The target was the DUF4180 domain-containing protein from Leptolinea.

Target sequence: MEYNIIELGNKRILECLPDGGIISCENDTLDLVGLCGGEQTEIVLLYHTNLHPDFYDLKTGLAGKVMLKLTNYQIRLAAVIPAKLVGTGRFYEMVIETNRRNDFRVYSTRDEALQWIGKL

Starting nanobody binder, numbered sequentially along the chain: QVQLQESGGGLVQPGGSLRLSCAASGSIFKILYAGWYRQTPGNQRELVATITSGDTIRYADSLKGRFTISRENAENTVYLQMNSLKPEDTAIYYCKYYLLLGSGTLKLYWGQGTQVTVSS

The predicted pose of the binder on its target:
């Protein structure tokens, strides 16, 4: 996963590059955990291009596995995903629920995601 | 517990080569992130190279092409191959590990450093 470290106030953020790689399994998620540990950050900002299509199909279990792994290691995730890709089905319903929490949130724009991170 | 053993440093002539190694011992499940850093007197420790369990590799821009990081999972060992060494590469070289321990705990470790001296 190719990435930048950005600073927002007193928070360090691991920002995945939009073309920096794809998370398709638990091992790819563990790689993010390693990067966060090495860079001393607990916040990941990523883009829809970093997510395998299976992430949007809840029957695959990919979204659940990714989120459980990050939560177990106290890593918060902000995902920039266009509304078209979120859709109106079961993934959308999951997003509505997770956007009520502070461990995983989905926003349409980078600026919205950074606004949420700034309030943590 | 966990111990890091650095080796391969020493005195070499300009244009020479060295291979640094950092072996981790103890109850280790996985090396999530490993890196090499270097420090000269009066300066901050600077990045040389990093590698993750997912094979994400990063080099300091000034060092790419001369230095190569690699890992051996079966031996819990990370290597730095340094070629075409110059006097300005003289420094103490430190390894840094972010480890998933056998207990399931994540922990950051620094080596004690190995001296590299490039002089005629």
């Amino acid at each position: 996963m190719e990435y930048n470290i950005i600073e927002l106030g007193n928070k360090r953020i691991l920002e995945c590059l939009p073309d920096g790689g794809i998370i398709s399994c638990e091992n790819d998620t563990l790689d993010l955990v390693g990067l966060c540990g090495g860079e001393q950050t607990e916040i990941v900002l990523l883009y829809h291009t970093n997510l395998h299509p299976d992430f949007y199909d809840l029957k695959t279990g990919l979204a659940g596995k990714v989120m459980l792994k990050l939560t177990n290691y106290q890593i918060r995730l902000a995902a920039v995903i266009p509304a078209k890709l979120v859709g109106t089905g079961r993934f959308y319903e999951m997003v509505i629920e997770t956007n009520r929490r502070n461990d995983f949130r989905v926003y349409s724009t980078r600026d919205e995601a950074l606004q949420w991170i700034g309030k943590l | 517990q966990v111990q890091l053993q650095e080796s391969g440093g020493g005195l070499v002539q300009p244009g020479g080569s060295l291979r640094l190694s950092c072996a981790a011992s103890g109850s280790i499940f996985k090396i999530l992130y490993a890196g090499w850093y270097r420090q000269t007197p009066g300066n901050q420790r600077e990045l040389v190279a990093t590698i993750t369990s997912g094979d994400t590799i990063r080099y300091a821009d000034s060092l790419k092409g001369r230095f190569t990081i690699s890992r051996e999972n079966a031996e819990n060992t990370v290597y730095l191959q340094m070629n075409s060494l110059k006097p300005e590469d003289t420094a103490i070289y430190y390894c840094k590990y972010y480890l998933l321990l056998g207990s399931g705990t994540l922990k950051l470790y620094w080596g004690q450093g190995t001296q590299v001296t490039v002089s005629s």

Nothing was measured: every structure and every effect on binding was predicted by a model.

## Variant 1: Leu32 and Tyr98

The binder received isoleucine in place of Leu32, which touched target Leu30 and Gly34, and glycine in place of Tyr98, which covered target Gly34 and Gly37. The model reported greatly impaired binding relative to the start. No reliable pose emerged. Glycines leave a helix surface exposed, so removing the side chain covering them may have been costly, but neither swap was isolated.

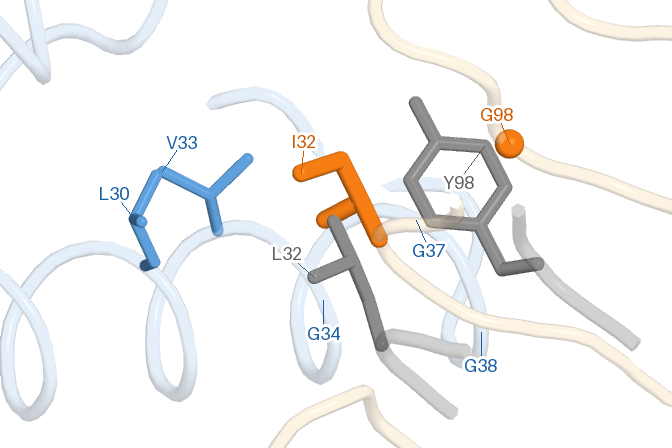
Isoleucine 32 and glycine 98 near target Leu30, Gly34 and Gly37, with old side chains gray, new ones orange and target residues blue. Each close-up shows one of several predicted models, with close polar atoms joined by dashes; a bond that most other predictions lack is treated as absent in the text.

## Variant 2: Tyr33

Asparagine went in place of binder Tyr33, which lay across target Gly34, Leu35 and Gly38. Owing to this swap, the predicted complex weakened. Asn33 touched target Gly34 and hydrogen-bonded to its backbone but lost the other contacts, while binder Leu32 left Gly34 and binder Thr56 met Leu35. The hydrogen bond probably could not repay the loss of a broad ring.

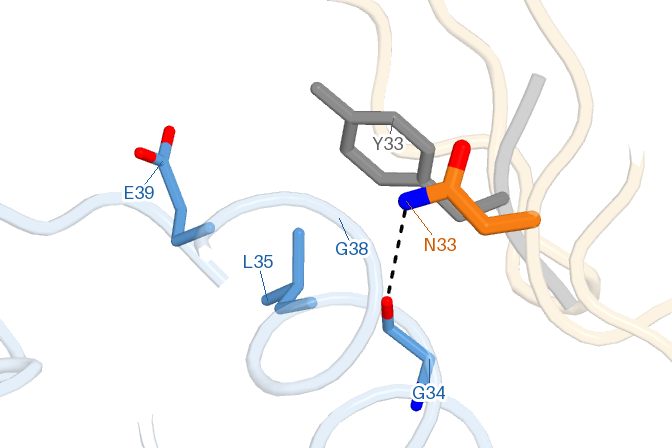
Asparagine in place of Tyr33, near target Gly34, Leu35 and Gly38.

## Variant 3: Arg58

Phenylalanine went in place of binder Arg58, which packed against and hydrogen-bonded to target Tyr3 and formed a salt bridge with target Glu39. The change hurt predicted binding severely. The binder could not be placed with confidence, perhaps because a rigid, uncharged ring suited this acidic neighborhood poorly.

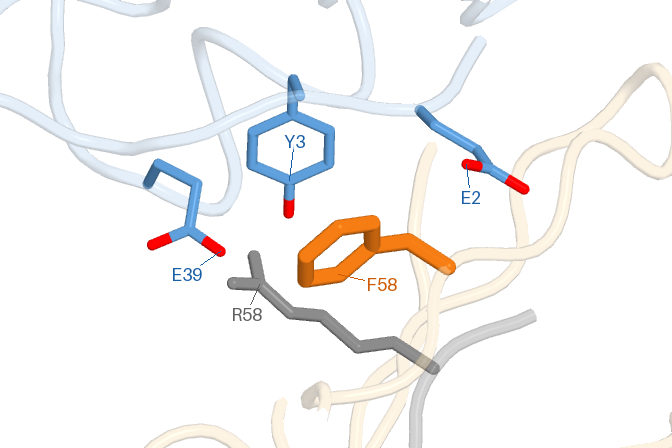
Phenylalanine in place of Arg58, near target Tyr3 and Glu39.

## Variant 4: Tyr33 and Arg58

This binder had isoleucine in place of Tyr33, the ring over target Gly34, Leu35 and Gly38, and methionine in place of Arg58, the partner of target Tyr3 and Glu39. Modelling indicated far poorer binding. No dependable pose remained, and the missing ring, the missing charge or both could have been responsible.

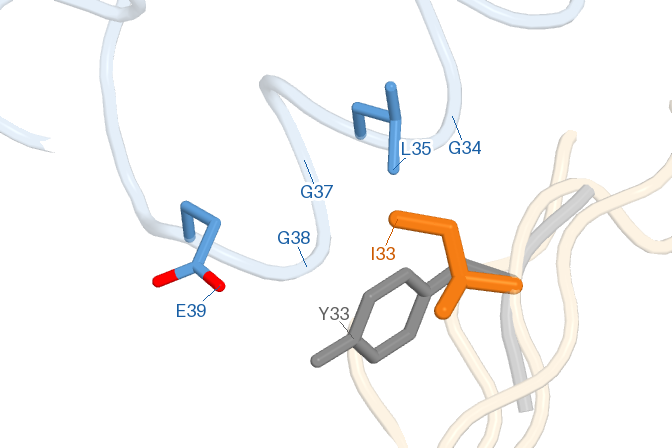
Isoleucine in place of Tyr33, overlaid on the earlier pose near target Gly34, Leu35 and Gly38.

## Variant 5: Leu32 and Arg58

Valine in place of binder Leu32, beside target Leu30 and Gly34, accompanied methionine in place of Arg58, beside target Tyr3 and Glu39. With these swaps, the modelled complex weakened greatly. Its geometry was uncertain. Methionine offered length without charge and valine shortened the reach, but their effects could not be separated.

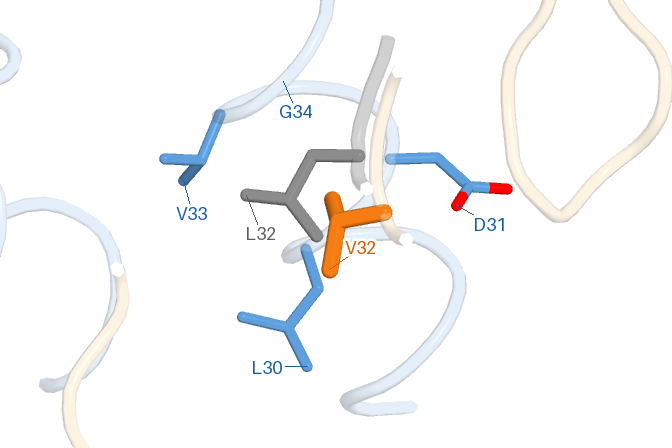
Valine in place of Leu32, near target Leu30 and Gly34.

## Variant 6: Arg58

Lysine went in place of binder Arg58, again at target Tyr3 and Glu39. The change was about neutral for predicted binding, and the start remained the best design so far. Lys58 only grazed those residues. Arginine's hydrogen bond and salt bridge thus seemed dispensable, perhaps provided a positive charge stayed nearby.

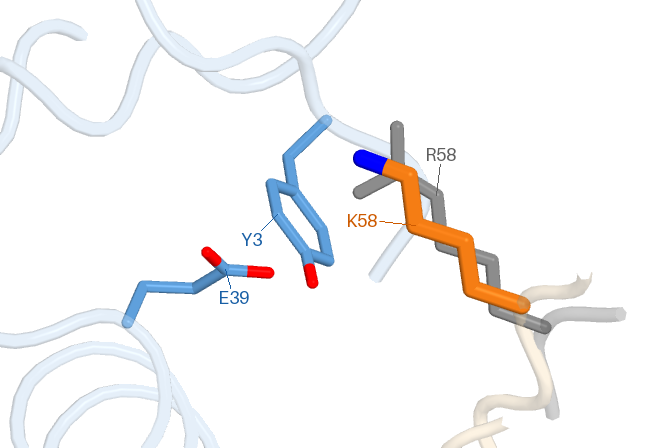
Lysine in place of Arg58, near target Tyr3 and Glu39.

## Variant 7: Gly104 and Leu106

The binder's CDR3 loop took leucine in place of Gly104, which brushed target Tyr73, and phenylalanine in place of Leu106, which rested against it. The model reported impaired binding. Phe106 kept that packing, while Leu104 found no lasting contact. Binder Thr52 and Thr56 lost their hydrogen bonds to target Asp31, though binder Ser53 gained one, so the added bulk may have shifted the binder.

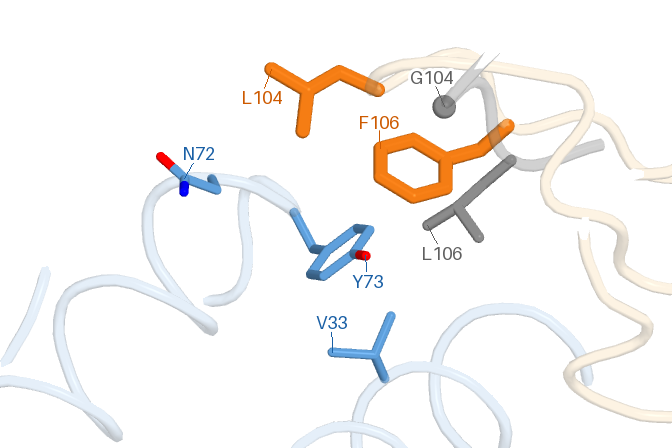
Leucine 104 and phenylalanine 106 near target Val33, Asn72 and Tyr73.

## Variant 8: Tyr33

Valine went in place of binder Tyr33, which spanned target Gly34, Leu35 and Gly38. Owing to this swap alone, the predicted complex became far weaker. The model found no convincing pose. A short, branched side chain probably could not cover this flat stretch of helix, however hydrophobic it was.

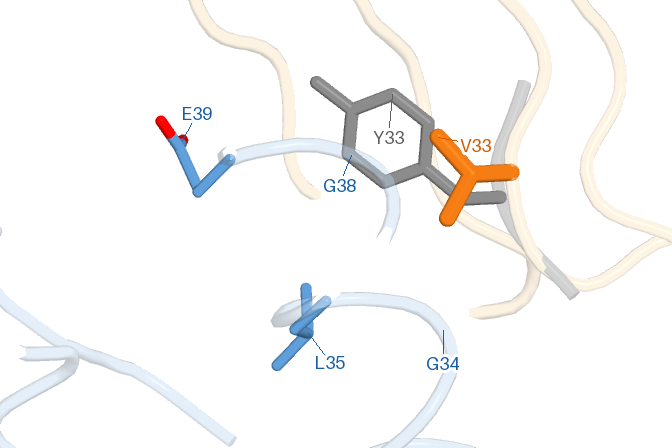
Valine in place of Tyr33, near target Gly34, Leu35 and Gly38.

## Variant 9: Tyr33, Arg58 and Leu108

The binder carried phenylalanine in place of Tyr33, asparagine in place of Arg58 and valine in place of Leu108. The first had covered the target helix around Gly34, the second had held target Tyr3 and Glu39, and the third had skimmed target Gly37 and Gln40. The changes hurt predicted binding badly. No trustworthy pose resulted. Losing the positive charge was a plausible cause, though not an isolated one.

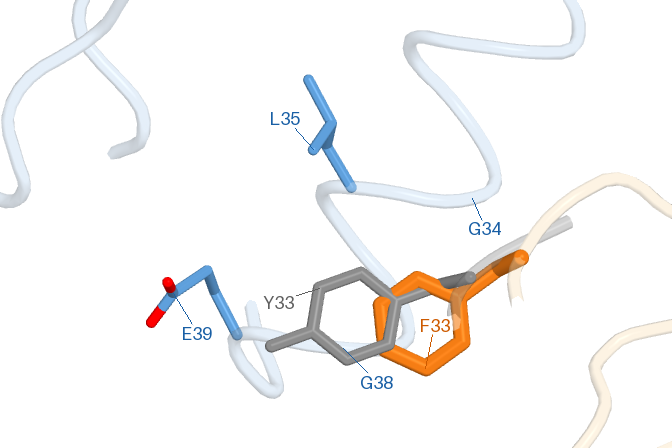
Phenylalanine in place of Tyr33, near target Gly34, Leu35 and Gly38.

## Variant 10: Leu32, Thr52 and Tyr98

This binder had arginine in place of Leu32, glycine in place of Thr52 and histidine in place of Tyr98. Thr52 had hydrogen-bonded to target Asp31 and touched Leu35, while the others lined target Leu30, Gly34 and Gly37. Computed binding was greatly impaired. Without a reliable pose, lost hydrogen bonding could not be distinguished from disturbed packing.

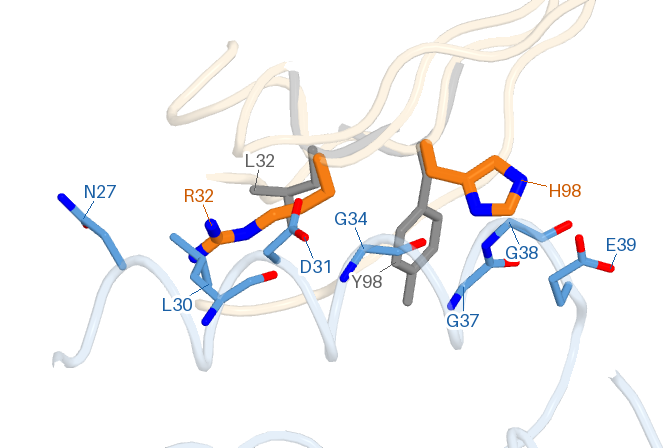
Arginine 32 and histidine 98, overlaid on the earlier pose near target Leu30, Gly34 and Gly37.

## Variant 11: Leu32

Aspartate went in place of binder Leu32, which leaned on target Leu30 and Gly34. As a result, the modelled complex weakened sharply. Its pose was unresolved. A carboxylate likely fared poorly against a nonpolar patch, especially beside the target's negatively charged Asp31.

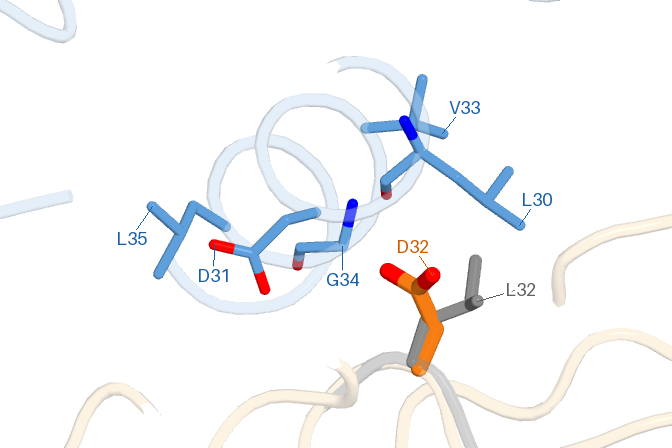
Aspartate in place of Leu32, overlaid on the earlier pose near target Leu30, Asp31 and Gly34.

## Variant 12: Gly54

Tyrosine went in place of Gly54 in the binder's CDR2, where the glycine backbone hydrogen-bonded to target Asp31. The change helped predicted binding, making this the best design so far. Tyr54 kept that bond, packed against target Asn27, Leu30 and Asp31, and hydrogen-bonded to Asn27. The backbone of binder Ser53 also bonded to Asp31. Covering more helix apparently outweighed losing the contact of binder Leu32 with target Gly34 and the bond from binder Thr56 to target Met1.

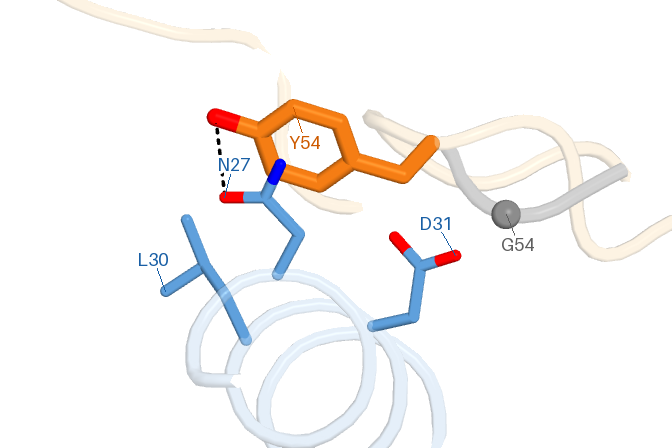
Tyrosine in place of Gly54, near target Asn27, Leu30 and Asp31.

## Variant 13: Asp55 and Leu100

With Tyr54 retained, the binder took glutamate in place of Asp55 and glycine in place of Leu100, which had lightly touched target Asp31 and Tyr73, respectively. The model showed essentially unaltered binding, and neither swap was kept. Glu55 stayed marginal and Gly100 made no stable contact, suggesting that neither original side chain contributed much.

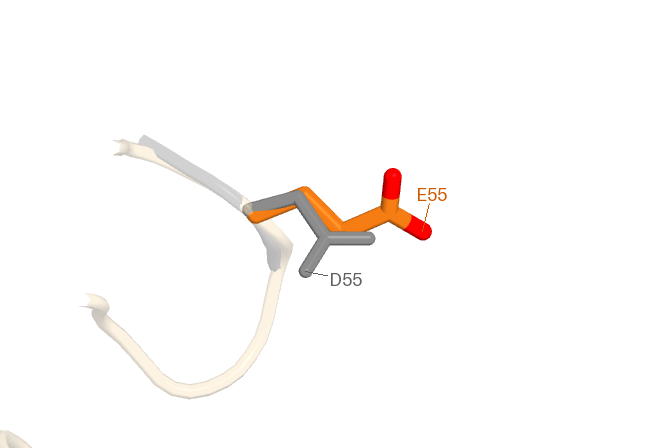
Glutamate in place of Asp55, with no target residue close enough to draw.

## Variant 14: Ile28, Asp55 and Arg58

The binder received glycine in place of both Ile28 and Asp55, and lysine in place of Arg58. Ile28 had no persistent target contact, Asp55 grazed target Asp31, and Arg58 engaged target Tyr3 and Glu39. Together the swaps weakened the predicted complex. Lys58 kept only the Tyr3 packing, although contacts with target Gly34 and Met1 returned elsewhere. The contacts did not clearly explain the result; the glycines may have loosened the loops.

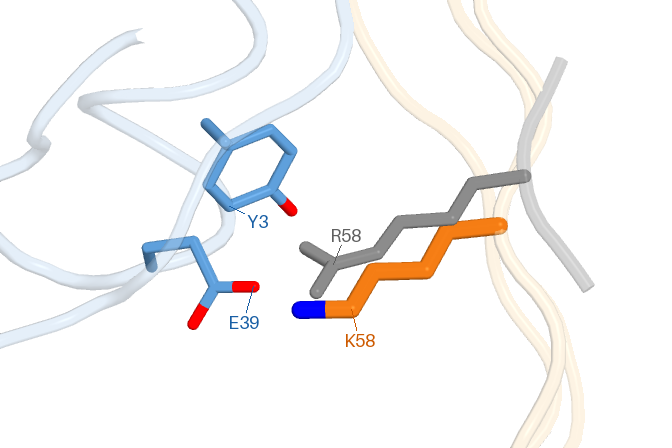
Lysine in place of Arg58, near target Tyr3 and Glu39.

## Variant 15: Tyr33 and Leu100

Phenylalanine in place of binder Tyr33, over target Gly34, Leu35 and Gly38, came with alanine in place of Leu100, at the edge of target Tyr73. The pair helped predicted binding and joined Tyr54 in the best design so far. Phe33 preserved the ring's packing, so the hydroxyl appeared unnecessary, while Ala100 had no steady partner. No new contact explained the gain, and neither swap could take sole credit.

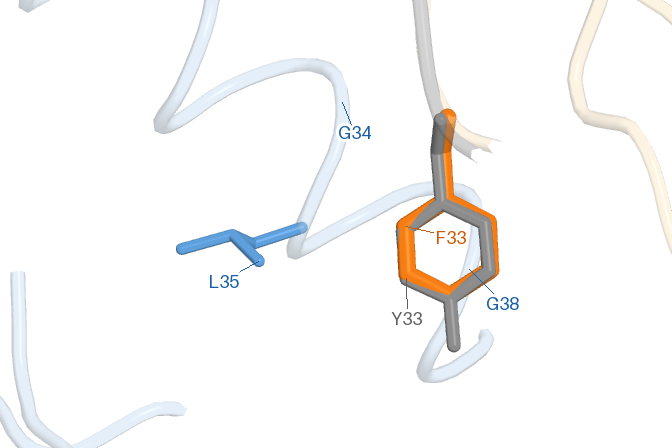
Phenylalanine in place of Tyr33, near target Gly34, Leu35 and Gly38.

## Variant 16: Tyr54

Glycine returned in place of binder Tyr54, which lay against target Asn27, Leu30 and Asp31. The model predicted greatly impaired binding, so tyrosine stayed. Gly54 scarcely reached Asp31, and binder Ser53 and Thr56 lost their hydrogen bonds to it, although contacts with target Met1 and Gly34 reappeared. The ring probably both covered the helix and steadied its own loop.

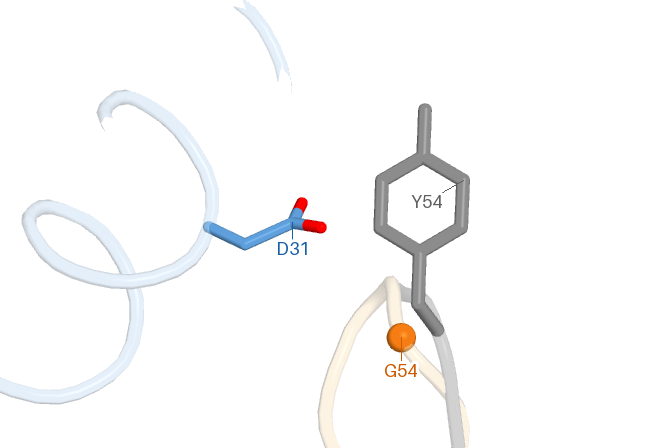
Glycine in place of Tyr54 near target Asp31, with the old binder overlaid on the new pose.

## Variant 17: Ser53, Arg58 and Tyr98

The binder took alanine in place of Ser53, lysine in place of Arg58 and valine in place of Tyr98. Ser53 had bonded through its backbone to target Asp31, Arg58 had held target Tyr3 and Glu39, and Tyr98 had touched target Gly37. Owing to these swaps, the predicted complex strengthened, and all were kept.

Ala53 retained the backbone bond, Lys58 the Tyr3 packing and Val98 the Gly37 contact. Binder Ala100 and Leu106 gained packing against target Tyr73 and Val33, respectively, while binder Lys30 and Leu32 left target Leu30. The smaller valine may have let CDR3 settle closer, but no swap was isolated in this background.

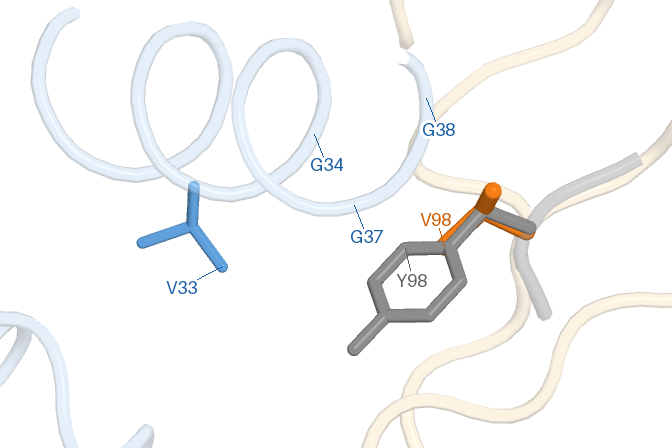
Valine in place of Tyr98, near target Val33, Gly34 and Gly37.

## What the predictions favored

Variant 17 was the best overall, with far better predicted binding than the start. It carried the new residues Phe33, Ala53, Tyr54, Lys58, Val98 and Ala100.

Final sequence: QVQLQESGGGLVQPGGSLRLSCAASGSIFKILFAGWYRQTPGNQRELVATITAYDTIKYADSLKGRFTISRENAENTVYLQMNSLKPEDTAIYYCKYVLALGSGTLKLYWGQGTQVTVSS

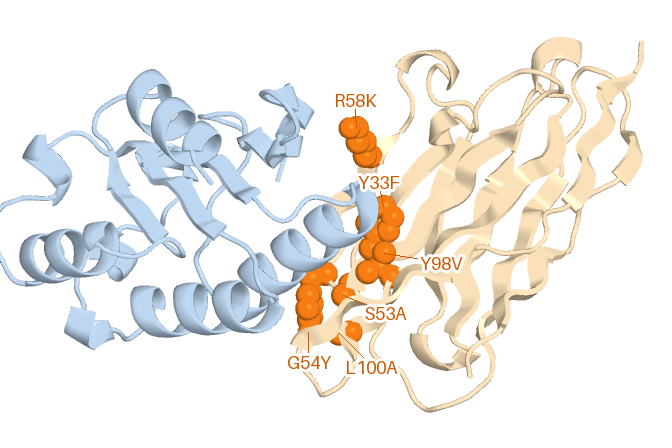
The final complex, with the target pale blue, the binder pale orange and side chains that differ from the start as orange spheres.

The predictions favored aromatic cover along the target helix: phenylalanine or tyrosine at binder position 33, over Gly34, Leu35 and Gly38, and tyrosine at position 54, over Asn27, Leu30 and Asp31. The favored binder hydrogen-bonded to target Asp31 through Thr52, Thr56 and the backbone at positions 53 and 54, and to the backbone of target Gly38 through Lys96, which was never varied. Binder position 58, beside target Tyr3 and Glu39, appeared to need a long, positive side chain. Modest nonpolar residues at binder positions 98, 100, 106 and 108 completed the interface against target Val33, Gly37, Gln40 and Tyr73.

In the binder, the predictions argued against small nonaromatic residues at 33, glycine at 54, aspartate at 32 and uncharged residues at 58. Glycine or histidine at 98 and extra bulk at 104 and 106 also looked unfavorable, though these were tried only in combination.